Target: bacterial polyhydroxyalkanoic acid synthase

Target sequence: MRTRREPSMQPPRLALRARLAHNASSSFRASAMSRIEIQHSHGKTPAQSRQALEEVAGKLSSRFGVRHRWDGDTLAFDGPGVDGRIAMQPGVLHVTAELGFLMSAMKGPIESEIRRVLSERFA

Starting minibinder: SDEEKFKLRVEIIRMTKELMKEIKKELKEADGGNAEEILEEIKDLMQQFAVLMKYLKMISSDETFEKILKAKDKILGS

Folding the sequences together gives this model.
């Protein structure tokens, strides 16, 4: 059994990160495998939203050391330990970010900055 | 917001210490096939650590950042 099956169905990175999260203190575990999710309502047209999001993307990318690109109506962010998206939906921005083990220490600053900039640009 | 910066750096240092402990455990238990995967995880985590240290430098005074580096060296201890 130990050598019978290919380990390809269970990625090793998930196992290591799960073990790190499991062995951490309860306070540390709460922040160590973090996901940000924000839904932000606004009154902008799709064209207005796209232009405002390009400005937001520049600020967030510079602030947190990530790169961004458009994928249709979704703005995608990528960097070490960060996989983020802002999807333009009718009258709503849907923000998601998956944070790596160490990047989870920045969850508060990242979420606060996202909420602040969205409130300023998408009142 | 020096208190918030201090809390953040303590958390980063503690996370790094726990990471080093688990890496030693995983390397000690590894068969030859797992070592490559563990090294890839180390690279990814070191990249995240580098980003976090750049962020702390950007938001900290030079004196505060030197204290962070001293705490990093003491906690990571070698």
């Amino acid at each position: 059994m130990r050598t019978r099956r290919e380990p390809s169905m269970q990625p090793p990175r998930l196992a290591l990160r799960a073990r790190l999260a499991h062995n951490a203190s309860s306070s540390f575990r709460a922040s160590a495998m973090s996901r940000i999710e924000i839904q932000h309502s606004h009154g902008k047209t799709p064209a207005q939203s796209r232009q405002a999001l390009e400005e937001v993307a520049g600020k967030l990318s510079s602030r947190f050391g990530v790169r961004h690109r458009w994928d249709g109506d979704t703005l995608a962010f990528d960097g070490p330990g960060v996989d983020g998206r802002i999807a333009m939906q009718p009258g709503v921005l849907h923000v998601t970010a998956e944070l790596g083990f160490l990047m989870s220490a920045m969850k508060g600053p990242i979420e606060s900055e996202i909420r602040r900039v969205l409130s300023e640009r998408f009142a | 917001s020096d208190e918030e910066k201090f809390k953040l750096r303590v958390e980063i240092i503690r996370m790094t210490k726990e990471l080093m402990k688990e890496i030693k455990k995983e390397l000690k238990e590894a068969d030859g096939g797992n070592a490559e995967e563990i090294l890839e995880e180390i690279k990814d985590l070191m990249q995240q650590f580098a980003v976090l240290m750049k962020y702390l430098k950007m938001i900290s005074s030079d004196e505060t950042f030197e204290k962070i580096l001293k705490a990093k060296d003491k906690i990571l201890g070698s």

Every binding outcome and structure below came from computation, not measurement.

## Design 1: K25E/D44E

In the starting binder, which served as the first template, K25 on helix 1 had no stable target contact, and D44 on helix 2 formed a salt bridge with target R17. The predicted effect of K25E/D44E on binding was neutral, and the template was kept. E44 preserved the charge and the bridge, probably explaining the tie, while binder E26 gained a bridge to target R13.

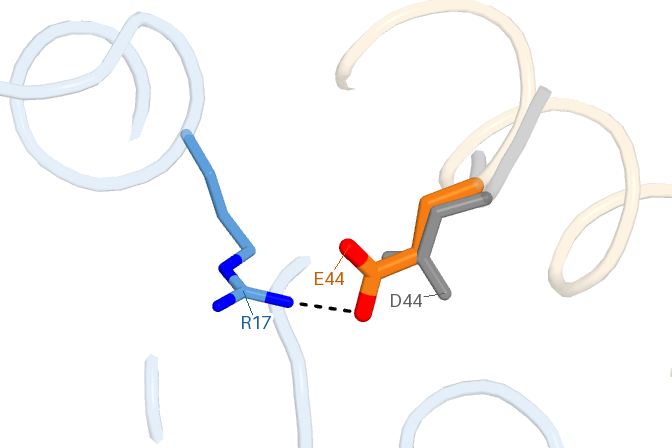
D44E beside target R17, with the old side chain gray, the new one orange and the target blue. In every panel, a dashed line is a polar contact in that particular model; the text goes by what most predictions agree on, which may be fewer bonds.

## Design 2: E29W/E41H/D44I/Q48S

Binder E29 grazed target R19, E41 paired with target R13 and R17, and D44 also paired with R17. Binder Q48 lay against target P80, G81 and G100 and hydrogen-bonded to the backbone of L102 and M103. The variant was predicted to bind less avidly than the template. It could not be placed reliably, perhaps because the acidic partners were gone and serine was too short to reach that backbone.

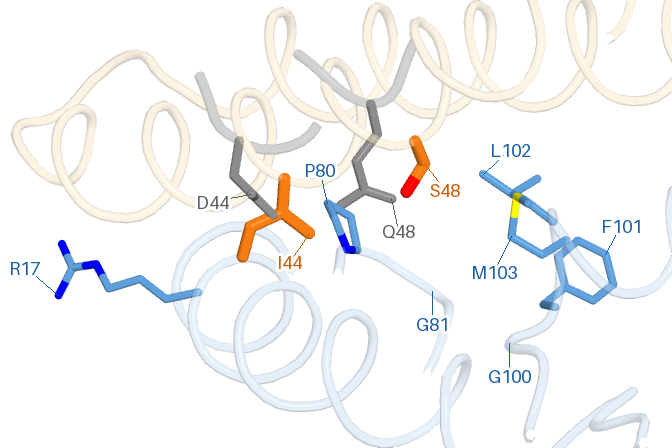
Q48S and D44I with target R17, P80, G81 and G100 to M103.

## Design 3: M15V/E18I/E26N/Q47V

On helix 1, M15 contacted target F28, F101, L102 and A105, E18 brushed target L20 and A24, and E26 met target L16 and R19. On helix 2, Q47 rested on target P80. Under these changes, the modelled interaction was disfavoured, and no dependable structure emerged. Valine may have lacked methionine's reach into the hydrophobic patch, though that change was not isolated.

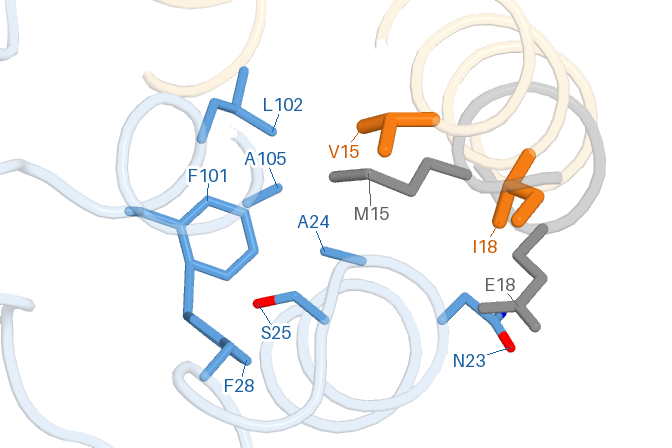
M15V and E18I with target residues including A24, F28, F101, L102 and A105.

## Design 4: E22K/F49W

Binder E22 leaned on target L20 and hydrogen-bonded to N23, while binder F49 skimmed target L102. The predicted interaction was essentially unaffected. The binder shifted, leaving K22 in faint contact with target F101 and W49 with L102. Helix 1 lost contacts with target L16, R19 and L20, which were either dispensable or offset by binder L19 reaching target L102.

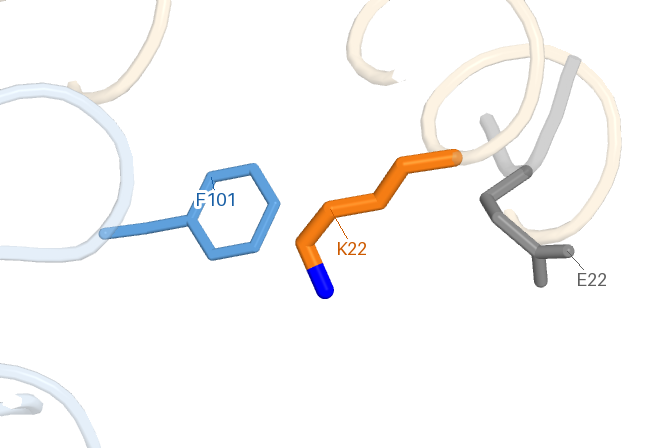
E22K near target F101, with the old binder overlaid on the new pose.

## Design 5: E18D/I42M

Binder E18 lightly touched target L20 and A24, and binder I42 had no lasting target contact. The computed effect of E18D/I42M was neutral. Neither new residue engaged the target, which plausibly explained the result. New contacts from binder L19, E37 and I38 to target A24, R13 and L16, respectively, brought no evident advantage.

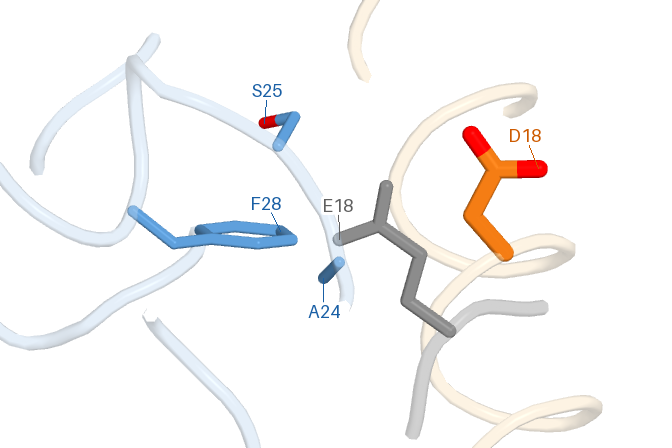
E18D with target A24, S25 and F28.

## Design 6: E22I/E40D/L45Y/V51L

Binder E22 contacted target L20 and N23. Along helix 2, E40 grazed target R13, L45 sat against target L102, and V51 against target P80 and M103. The variant was expected to bind less avidly than the template. Its placement was uncertain, but larger side chains at 45 and 51 may have crowded a closely fitted surface.

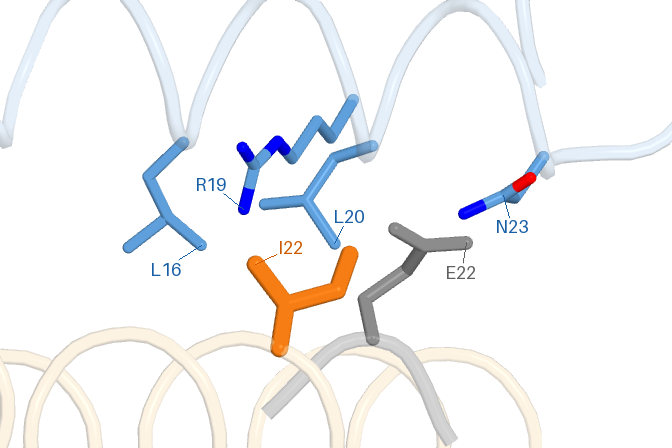
E22I with target L16, R19, L20 and N23.

## Design 7: E37D/F49Y

On helix 2, E37 had no persistent target contact, and F49 only just reached target L102. Under E37D/F49Y, the interaction was predicted to be unaffected, so the starting binder remained the template. D37 brushed target R13 and Y49 brushed L102, as might be expected of conservative changes at the interface's edge.

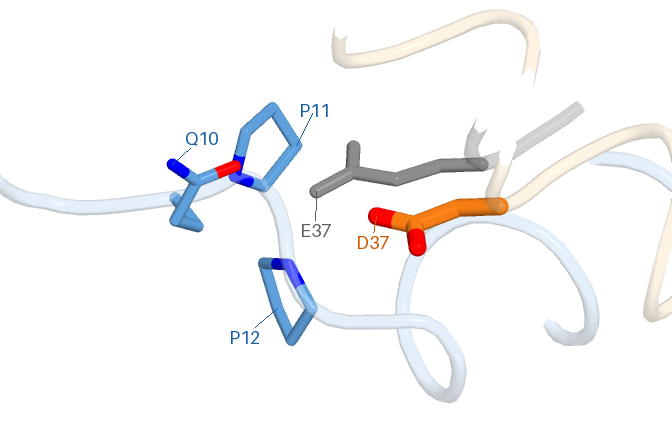
E37D with target Q10, P11 and P12.

## Design 8: I23L/L56F

Neither I23 on helix 1 nor L56 on helix 2 had a steady partner on the target. The predicted interaction benefited greatly from I23L/L56F, and this design became the template.

L23 stayed off the target, whereas F56 reached target M106. The binder shifted, bringing its I12 onto target A105 and its T16 onto target L102, while helix 1 gave up polar links to target R19 and N23. The larger aromatic ring probably extended the hydrophobic interface, although I23L may also have contributed.

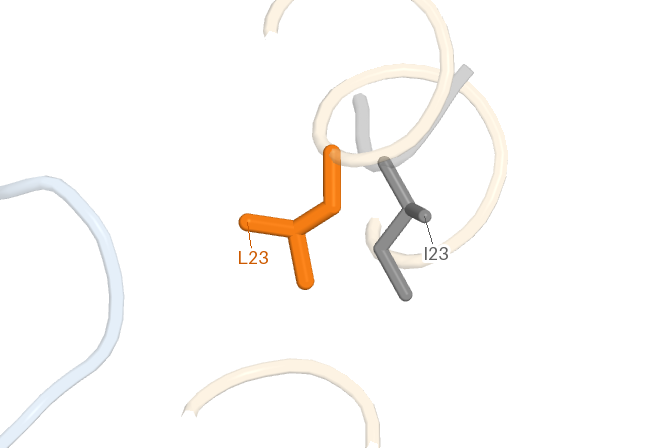
I23L, with the old binder overlaid on the new pose and no target residue near enough to draw.

## Design 9: E26S/Q47V

In the new template, binder E26 formed a salt bridge with target R13, and binder Q47 lay on target P80. The predicted effect of E26S/Q47V was strongly negative. V47 still met P80, but S26 only skimmed target L16 and R19, and binder I12, T16 and M58 lost their contacts. Removing the bridge or placing a β-branched residue in helix 2 could have caused this shift.

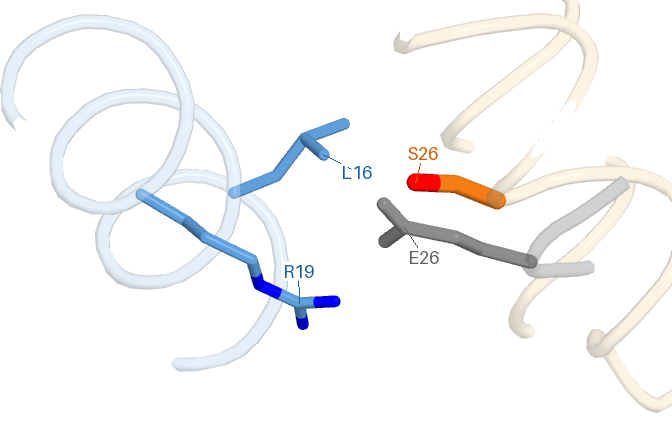
E26S with target L16 and R19, the old binder overlaid on the new pose.

## Design 10: L19K/D31E/Q47A/S60V

Binder L19 touched target P12, L16, L20 and F101, and binder Q47 touched target P80. D31 and S60, in binder loops, had no stable target contacts. The variant was predicted to bind more avidly than the template and replaced it.

K19 kept only target F101, and A47 kept P80. Binder M15 moved from target F28 onto L102 and A105. Lysine's aliphatic stem can lie against an aromatic ring, and a small, helix-favouring alanine may have eased the fit at P80, but neither change was tested alone.

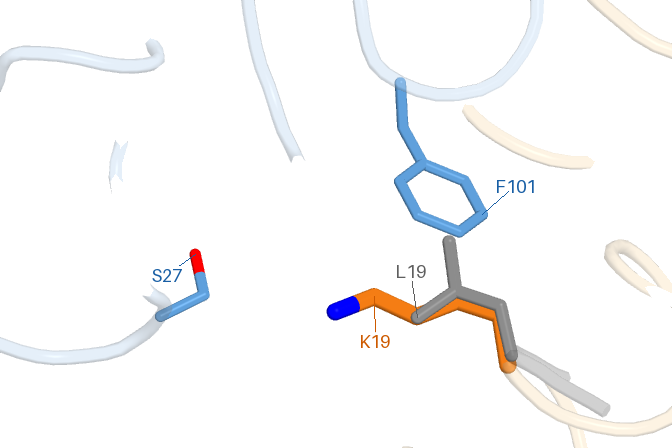
L19K with target S27 and F101, the old binder overlaid on the new pose.

## Design 11: G33E/Q48L/F49L/Y55L

On helix 2, G33 had no steady target contact, Q48 bonded to the backbone of target L102 and M103, F49 touched L102, and Y55 covered target R63, F64 and M106. Under these changes, the computed interaction was strongly disfavoured. No reliable arrangement was found. Leucine cannot make glutamine's side-chain hydrogen bonds, a likely cost alongside the removal of the aromatic rings.

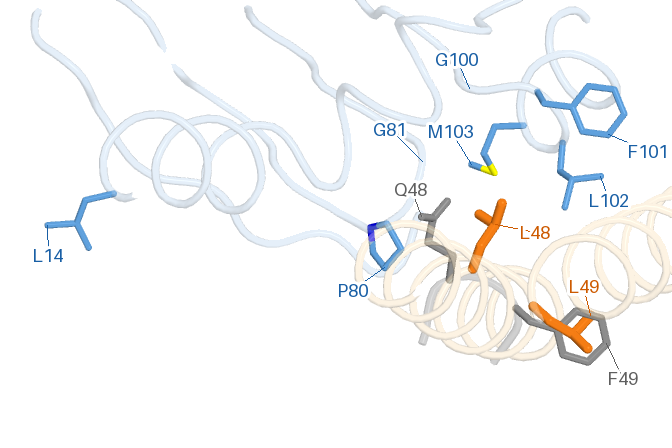
Q48L and F49L with target L14, P80, G81 and G100 to M103.

## Design 12: D44K/A47K/F49W/I59V

Binder D44 and I59 grazed target G81 and R63, respectively, while binder A47 rested on target P80 and F49 on target L102. The modelled interaction suffered. K47 retained P80, but K44 had no stable partner and W49 scarcely reached L102. Binder Q48 lost its packing against target M103, although binder L8 gained target P109. Added bulk or positive charge may have unsettled helix 2.

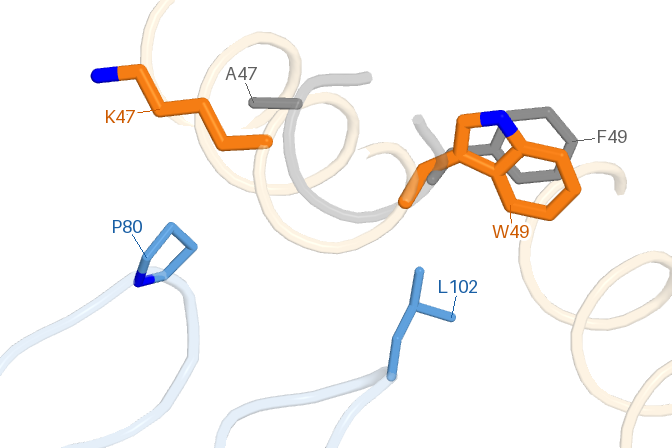
A47K and F49W with target P80 and L102, the old binder overlaid on the new pose.

## Design 13: L45W/A47Q/V51K/Y55E

On helix 2, L45 met target L102, A47 and V51 shared target P80, V51 also touched target M103, and Y55 lay across target R63, F64 and M106. The predicted effect on binding was strongly negative, and the complex could not be modelled with confidence. Charges at 51 and 55 probably suited this largely nonpolar surface poorly, and tryptophan may have been too large at 45.

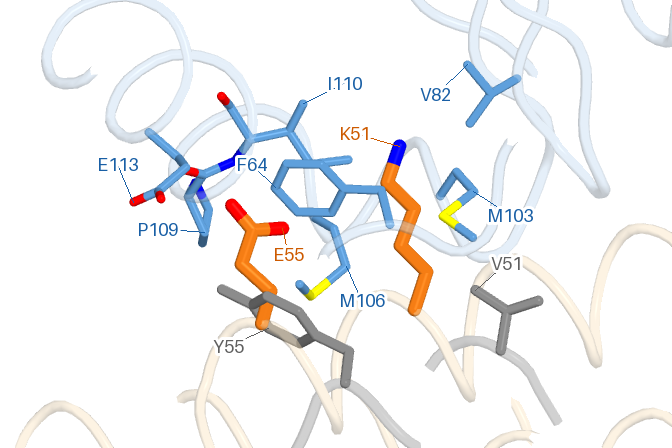
Y55E and V51K overlaid on the template's pose, with target residues including F64, M103 and M106.

## Design 14: D44E/L52I

Binder D44 made marginal contact with target G81, and binder L52 nestled among target L102, M103 and M106. The D44E/L52I variant was expected to bind more avidly and became the template.

E44 hydrogen-bonded to the backbone of G81, I52 kept leucine's partners, and binder V51 gained target F64 and G65 as the pose shifted. Binder L8 lost target M106, and M15 lost target L102. Glutamate's extra length probably allowed the new bond. D44E had been part of a tie in design 1, however, so the gain may have depended on the newer pose or on L52I.

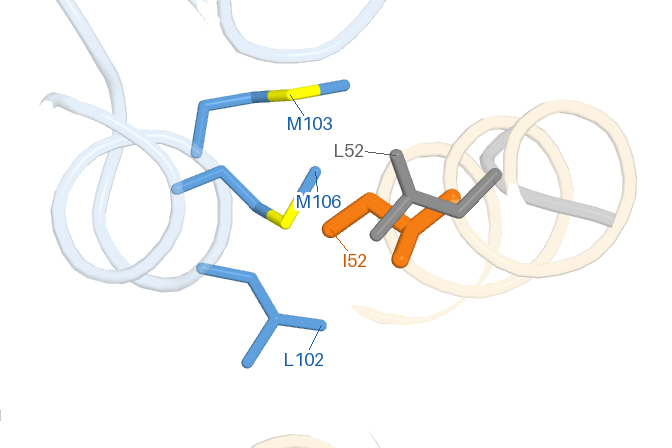
L52I with target L102, M103 and M106.

## Design 15: T16I/E22A/E26D/A47E

Binder T16 contacted target L102 and A47 contacted target P80, while binder E22 and E26 no longer had steady partners. Under these changes, the predicted interaction was strongly disfavoured. I16 and E47 kept their contacts, but the binder moved, breaking the bond from E44 to target G81 and parting V51 from target G65 and F56 from target M106. New contacts by binder M15 and L45 apparently did not compensate. Larger residues at 16 or 47 may have displaced the helices.

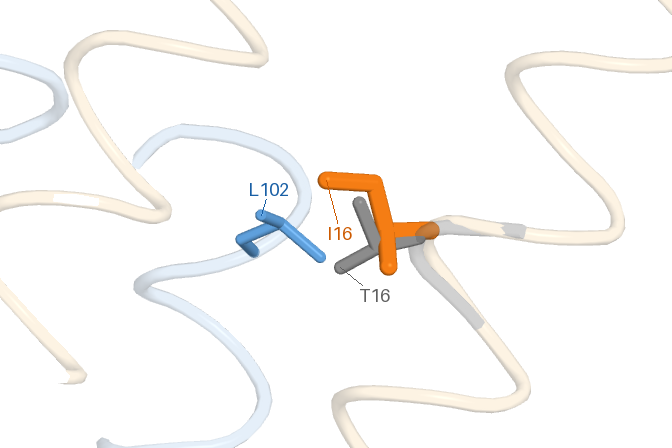
T16I beside target L102, with the old binder overlaid on the new pose.

## Design 16: K19A/I52T

Binder K19 lay against target F101, and binder I52 against target L102, M103 and M106. The computed interaction suffered badly. A19 kept F101 and added target L20, but T52 retained only M106. Binder T16 lost target L102, and Q48 exchanged its backbone bond to target M103 for one to F101. The smaller, polar threonine probably filled the hydrophobic site poorly, though K19A could have shared the blame.

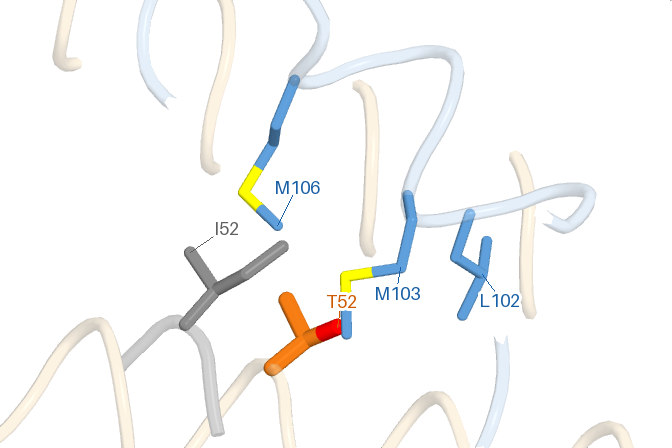
I52T with target L102, M103 and M106.

## The best design and what the predictions favoured

Design 14 ranked highest, with predicted binding far better than the start's. It carried L19K/I23L/D31E/D44E/Q47A/L52I/L56F/S60V.

Final sequence: SDEEKFKLRVEIIRMTKEKMKELKKELKEAEGGNAEEILEEIKELMAQFAVIMKYFKMIVSDETFEKILKAKDKILGS

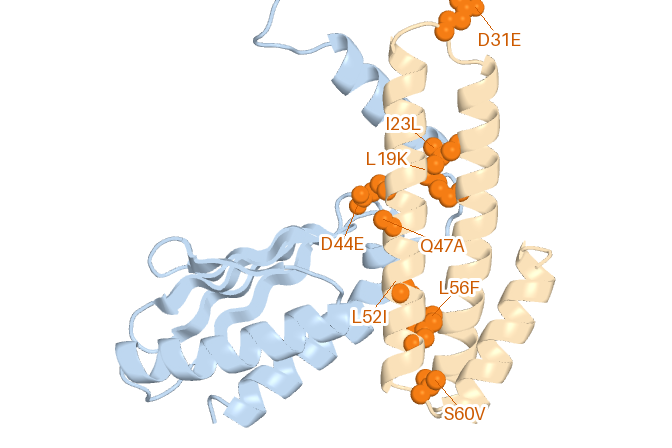
The final complex, with the target pale blue, the binder pale orange and side chains that differ from the start as orange spheres.

The predictions favoured a mostly hydrophobic helix 2 face against target F64, P80, L102, M103 and M106. This meant medium-sized aliphatic residues at binder 45, 51 and 52, aromatics at 49, 55 and 56, and a small alanine at 47. Binder Q48 and E44 supplied polar side chains long enough to reach the target's backbone. On helix 1, L8, I12, M15, T16 and K19 covered the target's surface from F101 to P109, and the best design needed no salt bridges to the target's N-terminal arginines.

Because changes always came in groups, the warnings were less certain for any single position. The predictions argued against replacing binder Q48 or Y55, shortening M15, enlarging 45 or 51, putting charge at 47, 51 or 55, and making 52 polar.